Designing a nanobody against EthD

A tryptophan on a β-strand, next to a loop carrying a second tryptophan, marks the binding site on the ethyl tert-butyl ether degradation protein EthD from Chloroflexota. The site also takes in neighbouring strands and helices. All structures and binding outcomes here are computed, and experiments might show something different.

Target sequence: MARVINVVATECQPEVEEKFNKWYNEVHIPLLLKFKGMKKVTRYKILNKTDEVATYICIYEFDNPSEFQSYTESKELADARAEMKESWKVGGWEIKWRAPYEEMKTWER

Starting nanobody: EVQLVESGGGLVQAGGSLRLSCAASGFTISLARAYWYRQAPGKEREWVAAISVLGSTKYADSVKGRFTISRDNSKNTVYLQMNSLKPEDTAVYYCNVREQFDGAKDYTYWGQGTQVTVSS

In silico complex, binder last:
């Protein structure tokens, strides 16, 4: 079965950017990583910002579609959602888009 | 339990104004996109207005310039200010929120609707 990534693109208001990145890196991802089927998580910041693209993306990697499905139903995801709702009652950031992708082929040098 | 409670509907004369409210409980609207839809008798439900998580707004052409969607995250509430009302605006108005989450799906909730009747 092919590897799966879940890509999440986010944007935030300048006023909360430091808090958002600190929270995402130190609270949100660690909670999600309690799900043992999550193999790797990487965050990227855009090199050259334009109005049409999100400033950040986060890539969550799973070994196969079954592990991704289990994650979507997991207690760890539910707990992370509950924590997020408590931490961000005021708001200030958004998901621009999110989609899972199945690996087709990998090339390495 | 998640609830959306709409209020502010009623009977109003053409040219009048109403302000609809959609109060949320059991979830946090600060991380939700919010929408107003309406459904007139015998017609399909149609989109009216949207507000993004960060506050960007969009409107159907039929209400542009007359209606304003807004949100107050501290009150967990979404609003629709309706000005210059026309008989064609008569419908049941529905609040819809879509809570964003980076897991698998957005969580979507609907209110029960509130009747708006505009007399000529």
């Amino acid at each position: 079965m092919a590897r799966v990534i879940n890509v999440v693109a986010t944007e935030c208001q300048p006023e909360v950017e430091e808090k958002f990145n600190k929270w995402y890196n130190e609270v949100h991802i660690p909670l999600l990583l309690k799900f043992k089927g999550m193999k790797k998580v990487t965050r990227y910041k855009i090199l050259n910002k334009t109005d049409e693209v999100a400033t950040y993306i986060c890539i969550y990697e799973f070994d196969n579609p079954s592990e991704f499905q289990s994650y979507t139903e997991s207690k760890e995801l539910a707990d992370a959602r509950a924590e997020m709702k408590e931490s961000w009652k005021v708001g200030g950031w958004e998901i621009k888009w999110r989609a899972p992708y199945e690996e087709m082929k990998t090339w390495e040098r | 339990e998640v609830q959306l409670v709409e209020s502010g509907g009623g009977l109003v004369q053409a040219g009048g104004s109403l302000r609809l409210s959609c109060a949320a409980s059991g979830f946090t609207i600060s991380l939700a996109r919010a929408y107003w839809y309406r459904q007139a008798p015998g017609k399909e439900r149609e989109w009216v207005a949207a507000i993004s998580v960060l506050g960007s707004t969009k409107y159907a052409d039929s209400v542009k310039g007359r209606f304003t969607i807004s949100r107050d995250n501290s009150k967990n509430t979404v609003y629709l200010q309706m000005n210059s009302l026309k008989p064609e605006d008569t419908a049941v108005y529905y609040c819809n929120v879509r809570e964003q989450f980076d897991g698998a799906k957005d969580y979507t909730y609907w209110g029960q609707g509130t009747q708006v009747t505009v007399s000529s």

Residues are numbered sequentially along each chain, not by an antibody convention. In the starting model, the nanobody's CDR1 loop lies against target M84, K85, W88–V90 and W93, while CDR2 meets target Q13 and G92–E94. CDR3 reaches between helices and strands, touching target H28, Y60, R81 and R98, among others. Each mutant carries two nanobody substitutions and is compared with the current lead, initially the starting design.

1. L54→Q in CDR2 with Q100→F in CDR3 is predicted to be severely damaging. In the lead, L54 rests on target Q13 and G92–E94, and Q100 hydrogen-bonds to the backbone of target W93 and I95. Glutamine is more polar than leucine, and phenylalanine cannot form those side-chain bonds. Either could matter, but the mutant has no reliable modelled pose to inspect.

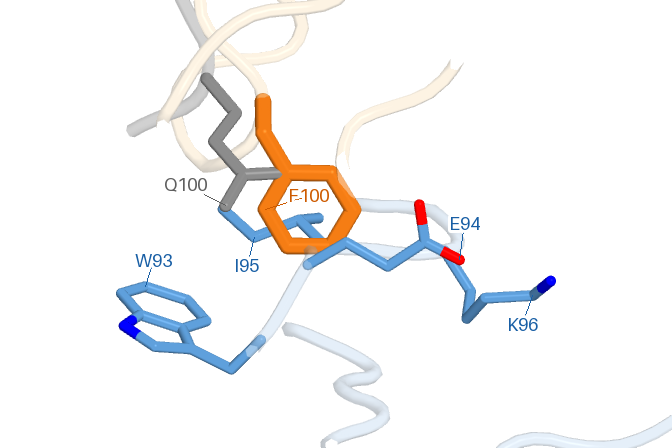
Q100→F near target W93–K96, with the mutant laid onto the lead's pose; the old side chain is gray, the new one orange and target residues blue. Dashes in these pictures mark polar contacts in a single prediction; the text follows the consensus of the predictions, so the two can differ.

2. With V53→P in CDR2 and A104→G in CDR3, the modelled interface improves. Proline keeps valine's contact with target E94, while glycine gives up target T72 but retains the backbone hydrogen bond to target R98. Nanobody S52 and the L54 backbone now bond to E94, and L54 also reaches target C12, although nanobody Q100 and Y109 lose contacts. Proline may hold CDR2 in a suitable shape, but its effect cannot be separated from glycine's. This mutant becomes the current lead.

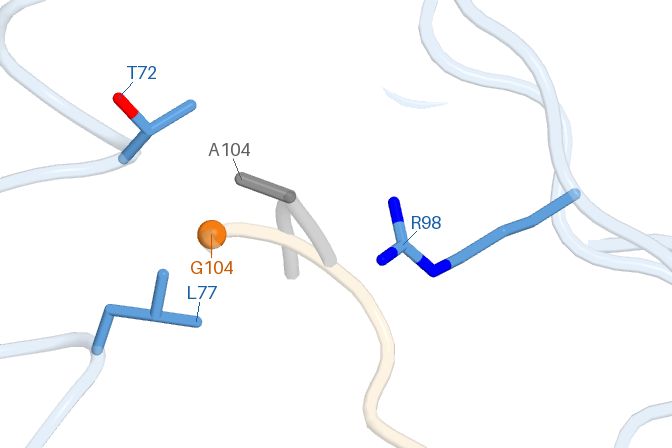
A104→G beside target T72, L77 and R98.

3. L31→F in CDR1 plus G103→N in CDR3 gives a predicted loss. Phenylalanine keeps leucine's contacts with target M84, W88 and W93 and adds K85. Asparagine packs against target T72 and L77, where glycine made only glancing contact. However, nanobody T28, S30 and F101 lose interactions with target K89, W88 and A80, respectively, so the extra bulk may be displacing its neighbours.

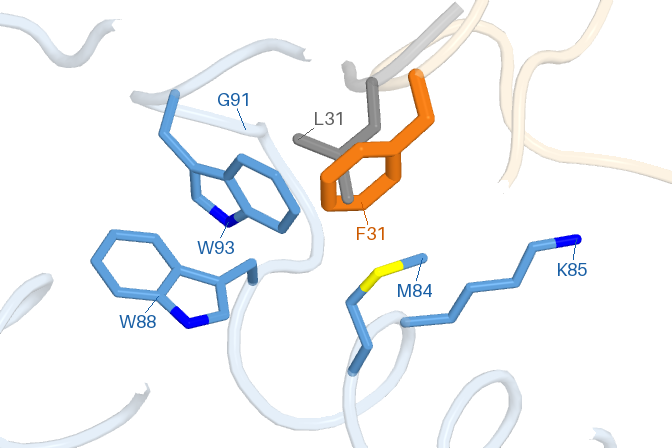
L31→F among target M84, K85, W88, G91 and W93.

4. S52→N and L54→F, both in CDR2, are predicted to impair binding greatly. Asparagine fails to reproduce serine's hydrogen bond to target E94. Phenylalanine covers the same target residues as leucine, E11–Q13 and G92–E94, but its backbone bond moves from E94 to Q13. A new salt bridge from nanobody R33 to E94 does not appear to make up for the two lost bonds.

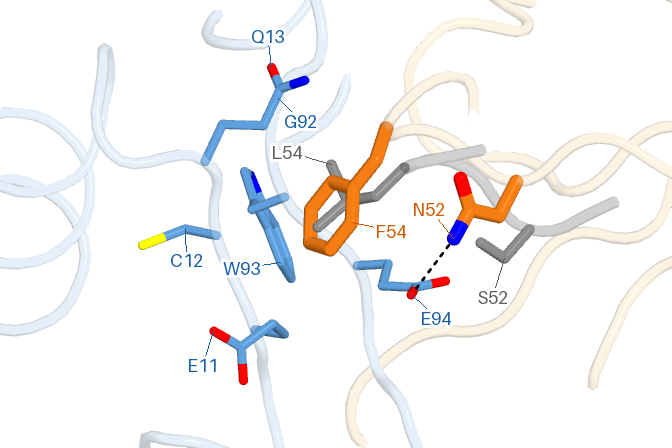
S52→N and L54→F against target E11–Q13 and G92–E94.

5. The modelled interaction gets weaker with L31→I and R33→N in CDR1. Isoleucine, which branches closer to the backbone than leucine, keeps target M84 and W93 but misses W88. Asparagine, much shorter than arginine, loses the hydrogen bond to the target I95 backbone. Nanobody E99 also loses its salt bridge to target K85. Both replacements seem to lack the necessary reach.

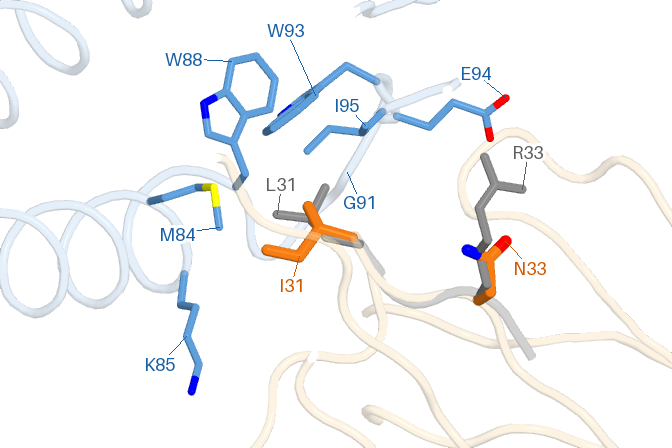
L31→I and R33→N near target M84, W88, W93 and I95.

6. Pairing L54→I in CDR2 with E99→L in CDR3 is predicted to be damaging. Isoleucine preserves the packing but, like phenylalanine, shifts the backbone bond from target E94 to Q13. Uncharged leucine cannot maintain glutamate's salt bridges to target R81 and K85, and finds no lasting partner. Nanobody F101 also slips off target L77 and A80.

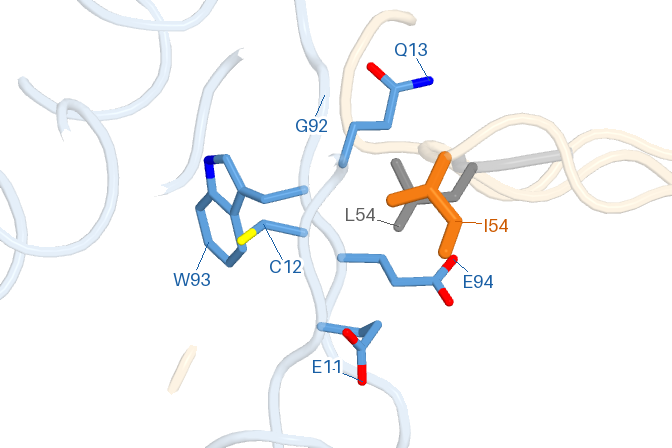
L54→I between target E11–Q13 and G92–E94.

7. For S52→K in CDR2 with E99→Q in CDR3, the modelled interface deteriorates. Lysine could in principle pair with target E94, yet it hardly reaches that residue, and serine's hydrogen bond is gone. Glutamine has glutamate's shape without its charge, and only brushes target M84 and K85 instead of forming salt bridges. The lysine shows that complementary charge does not ensure a contact.

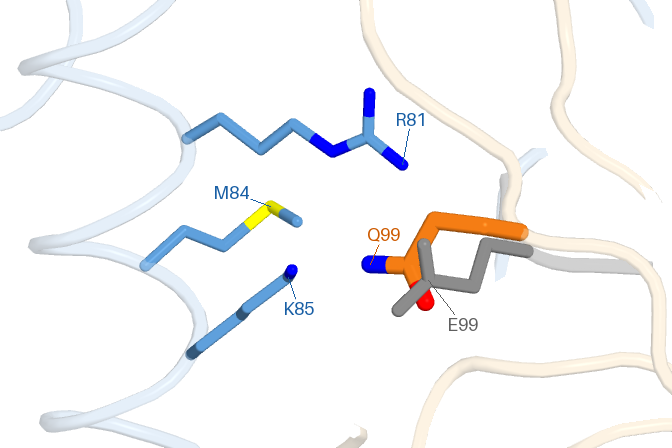
E99→Q beside target R81, M84 and K85.

8. L31→F in CDR1 together with L54→R in CDR2 brings a large predicted loss. The two leucines normally pack on target W93 and the residues around it, and their replacements yield no dependable pose. Phenylalanine at 31 still allowed one in mutant 3, which casts suspicion on the long, charged arginine without isolating its effect.

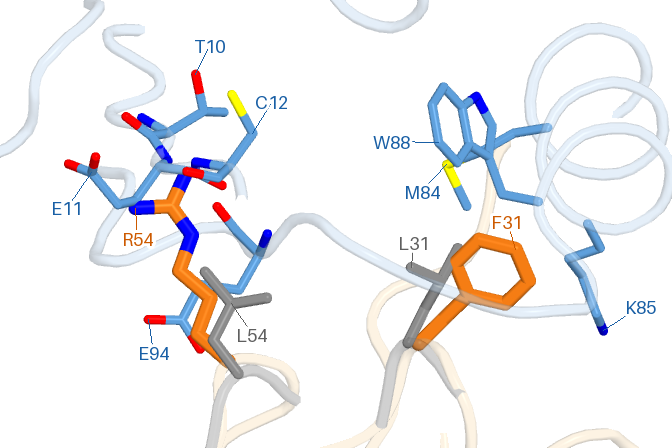
L31→F and L54→R near target E11, C12, M84, W88 and E94, with the mutant laid onto the lead's pose.

9. S30→L in CDR1 and P53→H in CDR2 make the modelled interaction much weaker. In the lead, serine hydrogen-bonds to the backbone of target W88 and K89, and proline sits against target E94. Leucine has no hydroxyl, and histidine is larger than proline and restrains the loop less. These are plausible causes only, since the mutant's placement is uncertain.

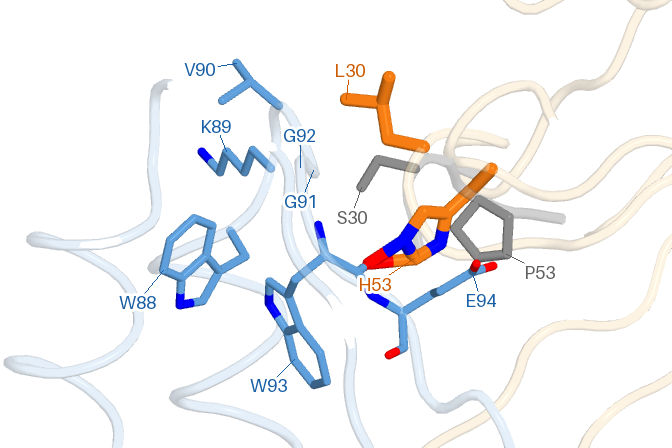
S30→L and P53→H along target W88–E94.

10. Combining L31→M in CDR1 with S52→G in CDR2 is predicted to impair binding. Flexible methionine keeps target W93 but lets go of M84 and W88. Glycine removes the side-chain hydrogen bond to target E94, and the bond from the nanobody L54 backbone to E94 disappears too. Again, a new salt bridge between nanobody R33 and E94 seems insufficient compensation.

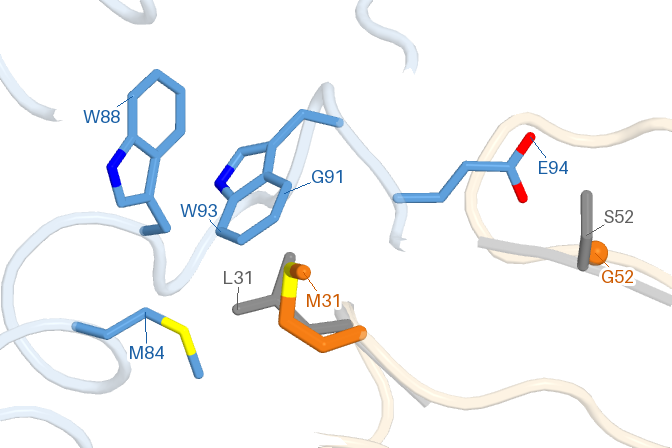
L31→M and S52→G near target M84, W88, W93 and E94.

11. With S30→H in CDR1 and L54→R in CDR2, the modelled interface deteriorates sharply. Histidine puts a ring where a small serine fits against target W88–V90, and arginine puts a charge where leucine packs between target E11–Q13 and G92–E94. No convincing pose emerges, even though the nearby target glutamates might seem to invite arginine.

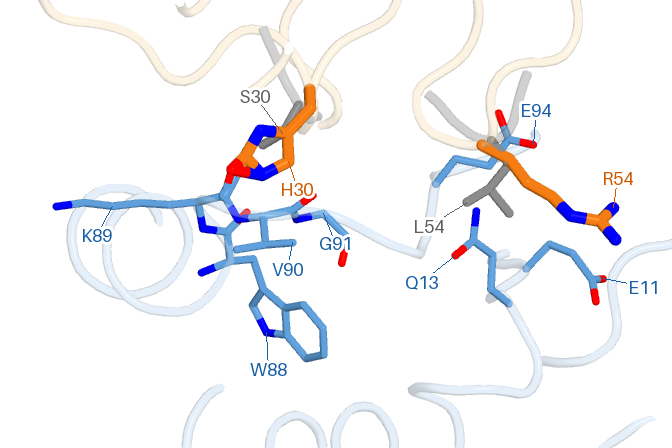
S30→H and L54→R near target E11, Q13, W88–G91 and E94.

12. E99→R with F101→L, both in CDR3, is predicted to be highly damaging. Arginine reverses the charge facing target R81 and K85. Leucine shrinks the side chain that lies among target H28, L77, A80, R81 and M84. Repulsion and poorer packing could both contribute, though the modelled complex is too uncertain to show either.

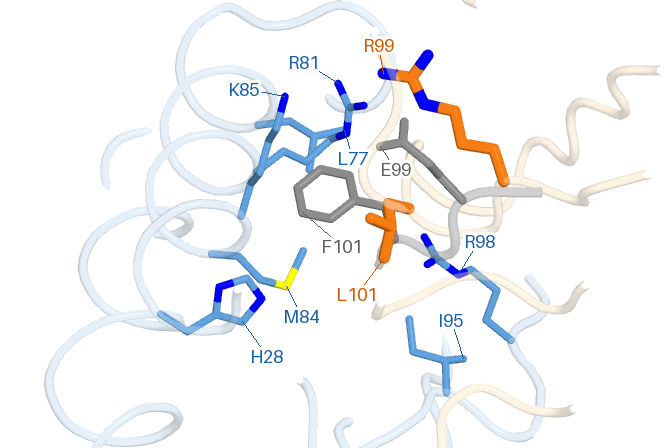
E99→R and F101→L among target H28, L77, R81, M84 and K85.

13. L31→I in CDR1 plus L54→K in CDR2 produces a large predicted loss. No trustworthy pose is found. Isoleucine at 31 lost target W88 in mutant 5 but left the complex defined. Lysine is therefore the likelier culprit, as with glutamine and arginine a polar replacement for the leucine packed against target W93.

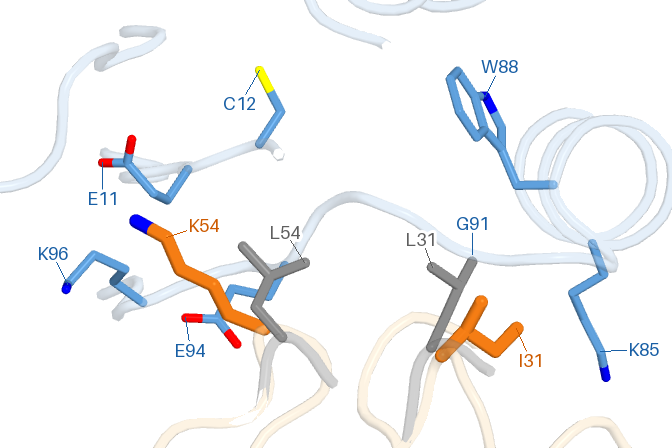
L31→I and L54→K near target E11, C12, W88 and E94, with the mutant laid onto the lead's pose.

14. T28→S in CDR1 with G103→A in CDR3 is predicted to be advantageous. Serine exchanges threonine's packing on target K89 for a hydrogen bond to its backbone. Alanine's methyl group settles against target F68, Y71 and L77, a largely nonpolar patch that glycine left almost unused and that may suit alanine better than the asparagine of mutant 3. The backbones of nanobody E99 and K105 now bond to target R81, although the E99–R81 salt bridge is lost, as are bonds from nanobody S30 and D102 to target W88 and Y24, respectively. Either substitution could account for the predicted gain, and both pass into the new lead.

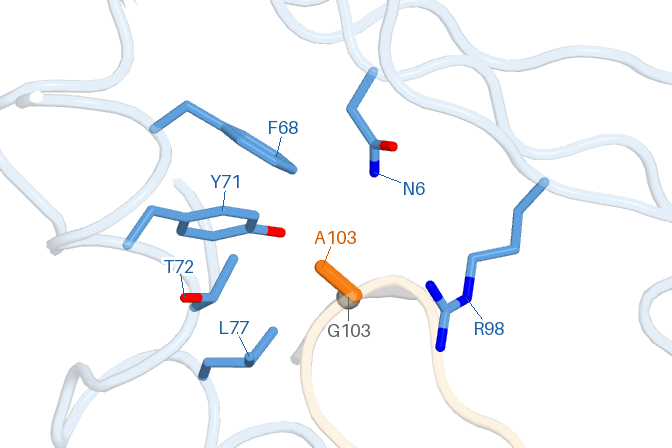
G103→A beside target F68, Y71, T72 and L77.

15. The modelled interaction gets far weaker with S30→M in CDR1 and L54→H in CDR2. Methionine cannot supply serine's hydrogen bond to the target K89 backbone, and histidine brings a polar ring to leucine's seat beside target W93. The mutant adopts no clear pose, so the two effects remain unresolved.

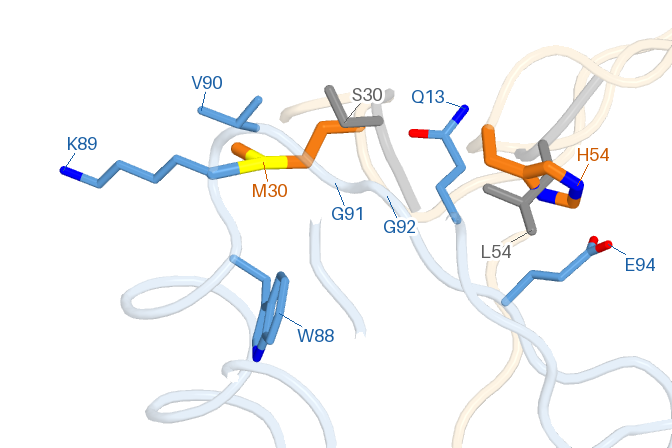
S30→M and L54→H near target Q13, W88–G92 and E94.

16. Q100→M and D102→L in CDR3 are predicted to impair binding severely. Methionine packs on target I95, which glutamine only grazes in the lead. Leucine keeps aspartate's backbone bond to target N6 and its contact with target V8, but merely packs on target H28, losing the hydrogen bonds to H28 and Y60. The nanobody's backbone bonds to target R81 also vanish. Leaving these polar partners unsatisfied probably costs more than the added packing returns.

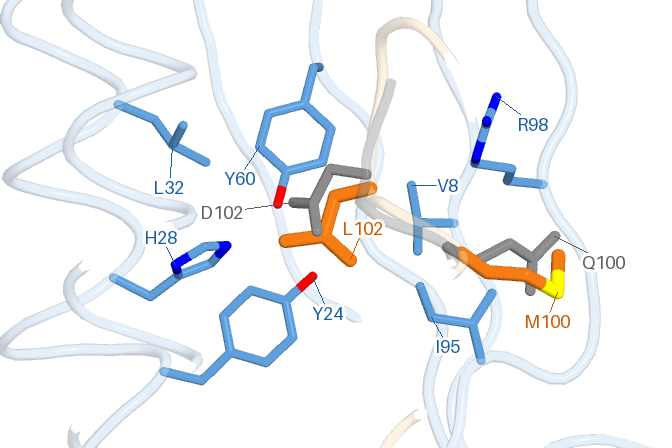
Q100→M and D102→L near target V8, Y24, H28, Y60 and I95.

The best design overall is mutant 14, carrying T28→S, V53→P, G103→A and A104→G. It shows a large predicted gain over the starting nanobody, and its interface is modelled with confidence.

Final nanobody: EVQLVESGGGLVQAGGSLRLSCAASGFSISLARAYWYRQAPGKEREWVAAISPLGSTKYADSVKGRFTISRDNSKNTVYLQMNSLKPEDTAVYYCNVREQFDAGKDYTYWGQGTQVTVSS

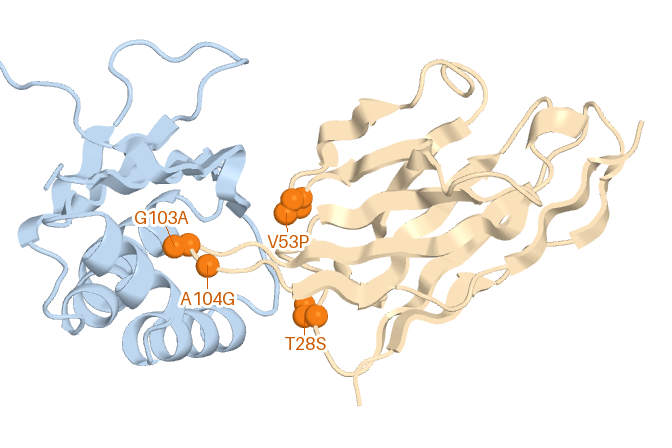
The final complex, with the target pale blue, the nanobody pale orange and side chains that differ from the start as orange spheres.

Because the substitutions came in pairs, the preferences at single positions are inferences. Around target W93, the predictions favor leucines at nanobody positions 31 and 54. They favor small hydroxyl side chains at 28 and 30 for the target K89 backbone, and serine at 52, followed by proline, for target E94. Arginine at 33 supplies the reach to the target I95 backbone.

In CDR3, the predictions favor glutamate at 99 facing target R81 and K85, phenylalanine at 101 against the helices, and aspartate at 102 bonding to target H28 and Y60. Alanine at 103 suits target F68, Y71 and L77, with glycine following at 104. Nanobody D106 pairs with target R98 and Y107 packs on target R81, though neither is varied here. The changes to avoid, on these predictions, are bulk at 30, polar or charged side chains at 54, replacement of the serine at 52, and removal of the acids at 99 and 102.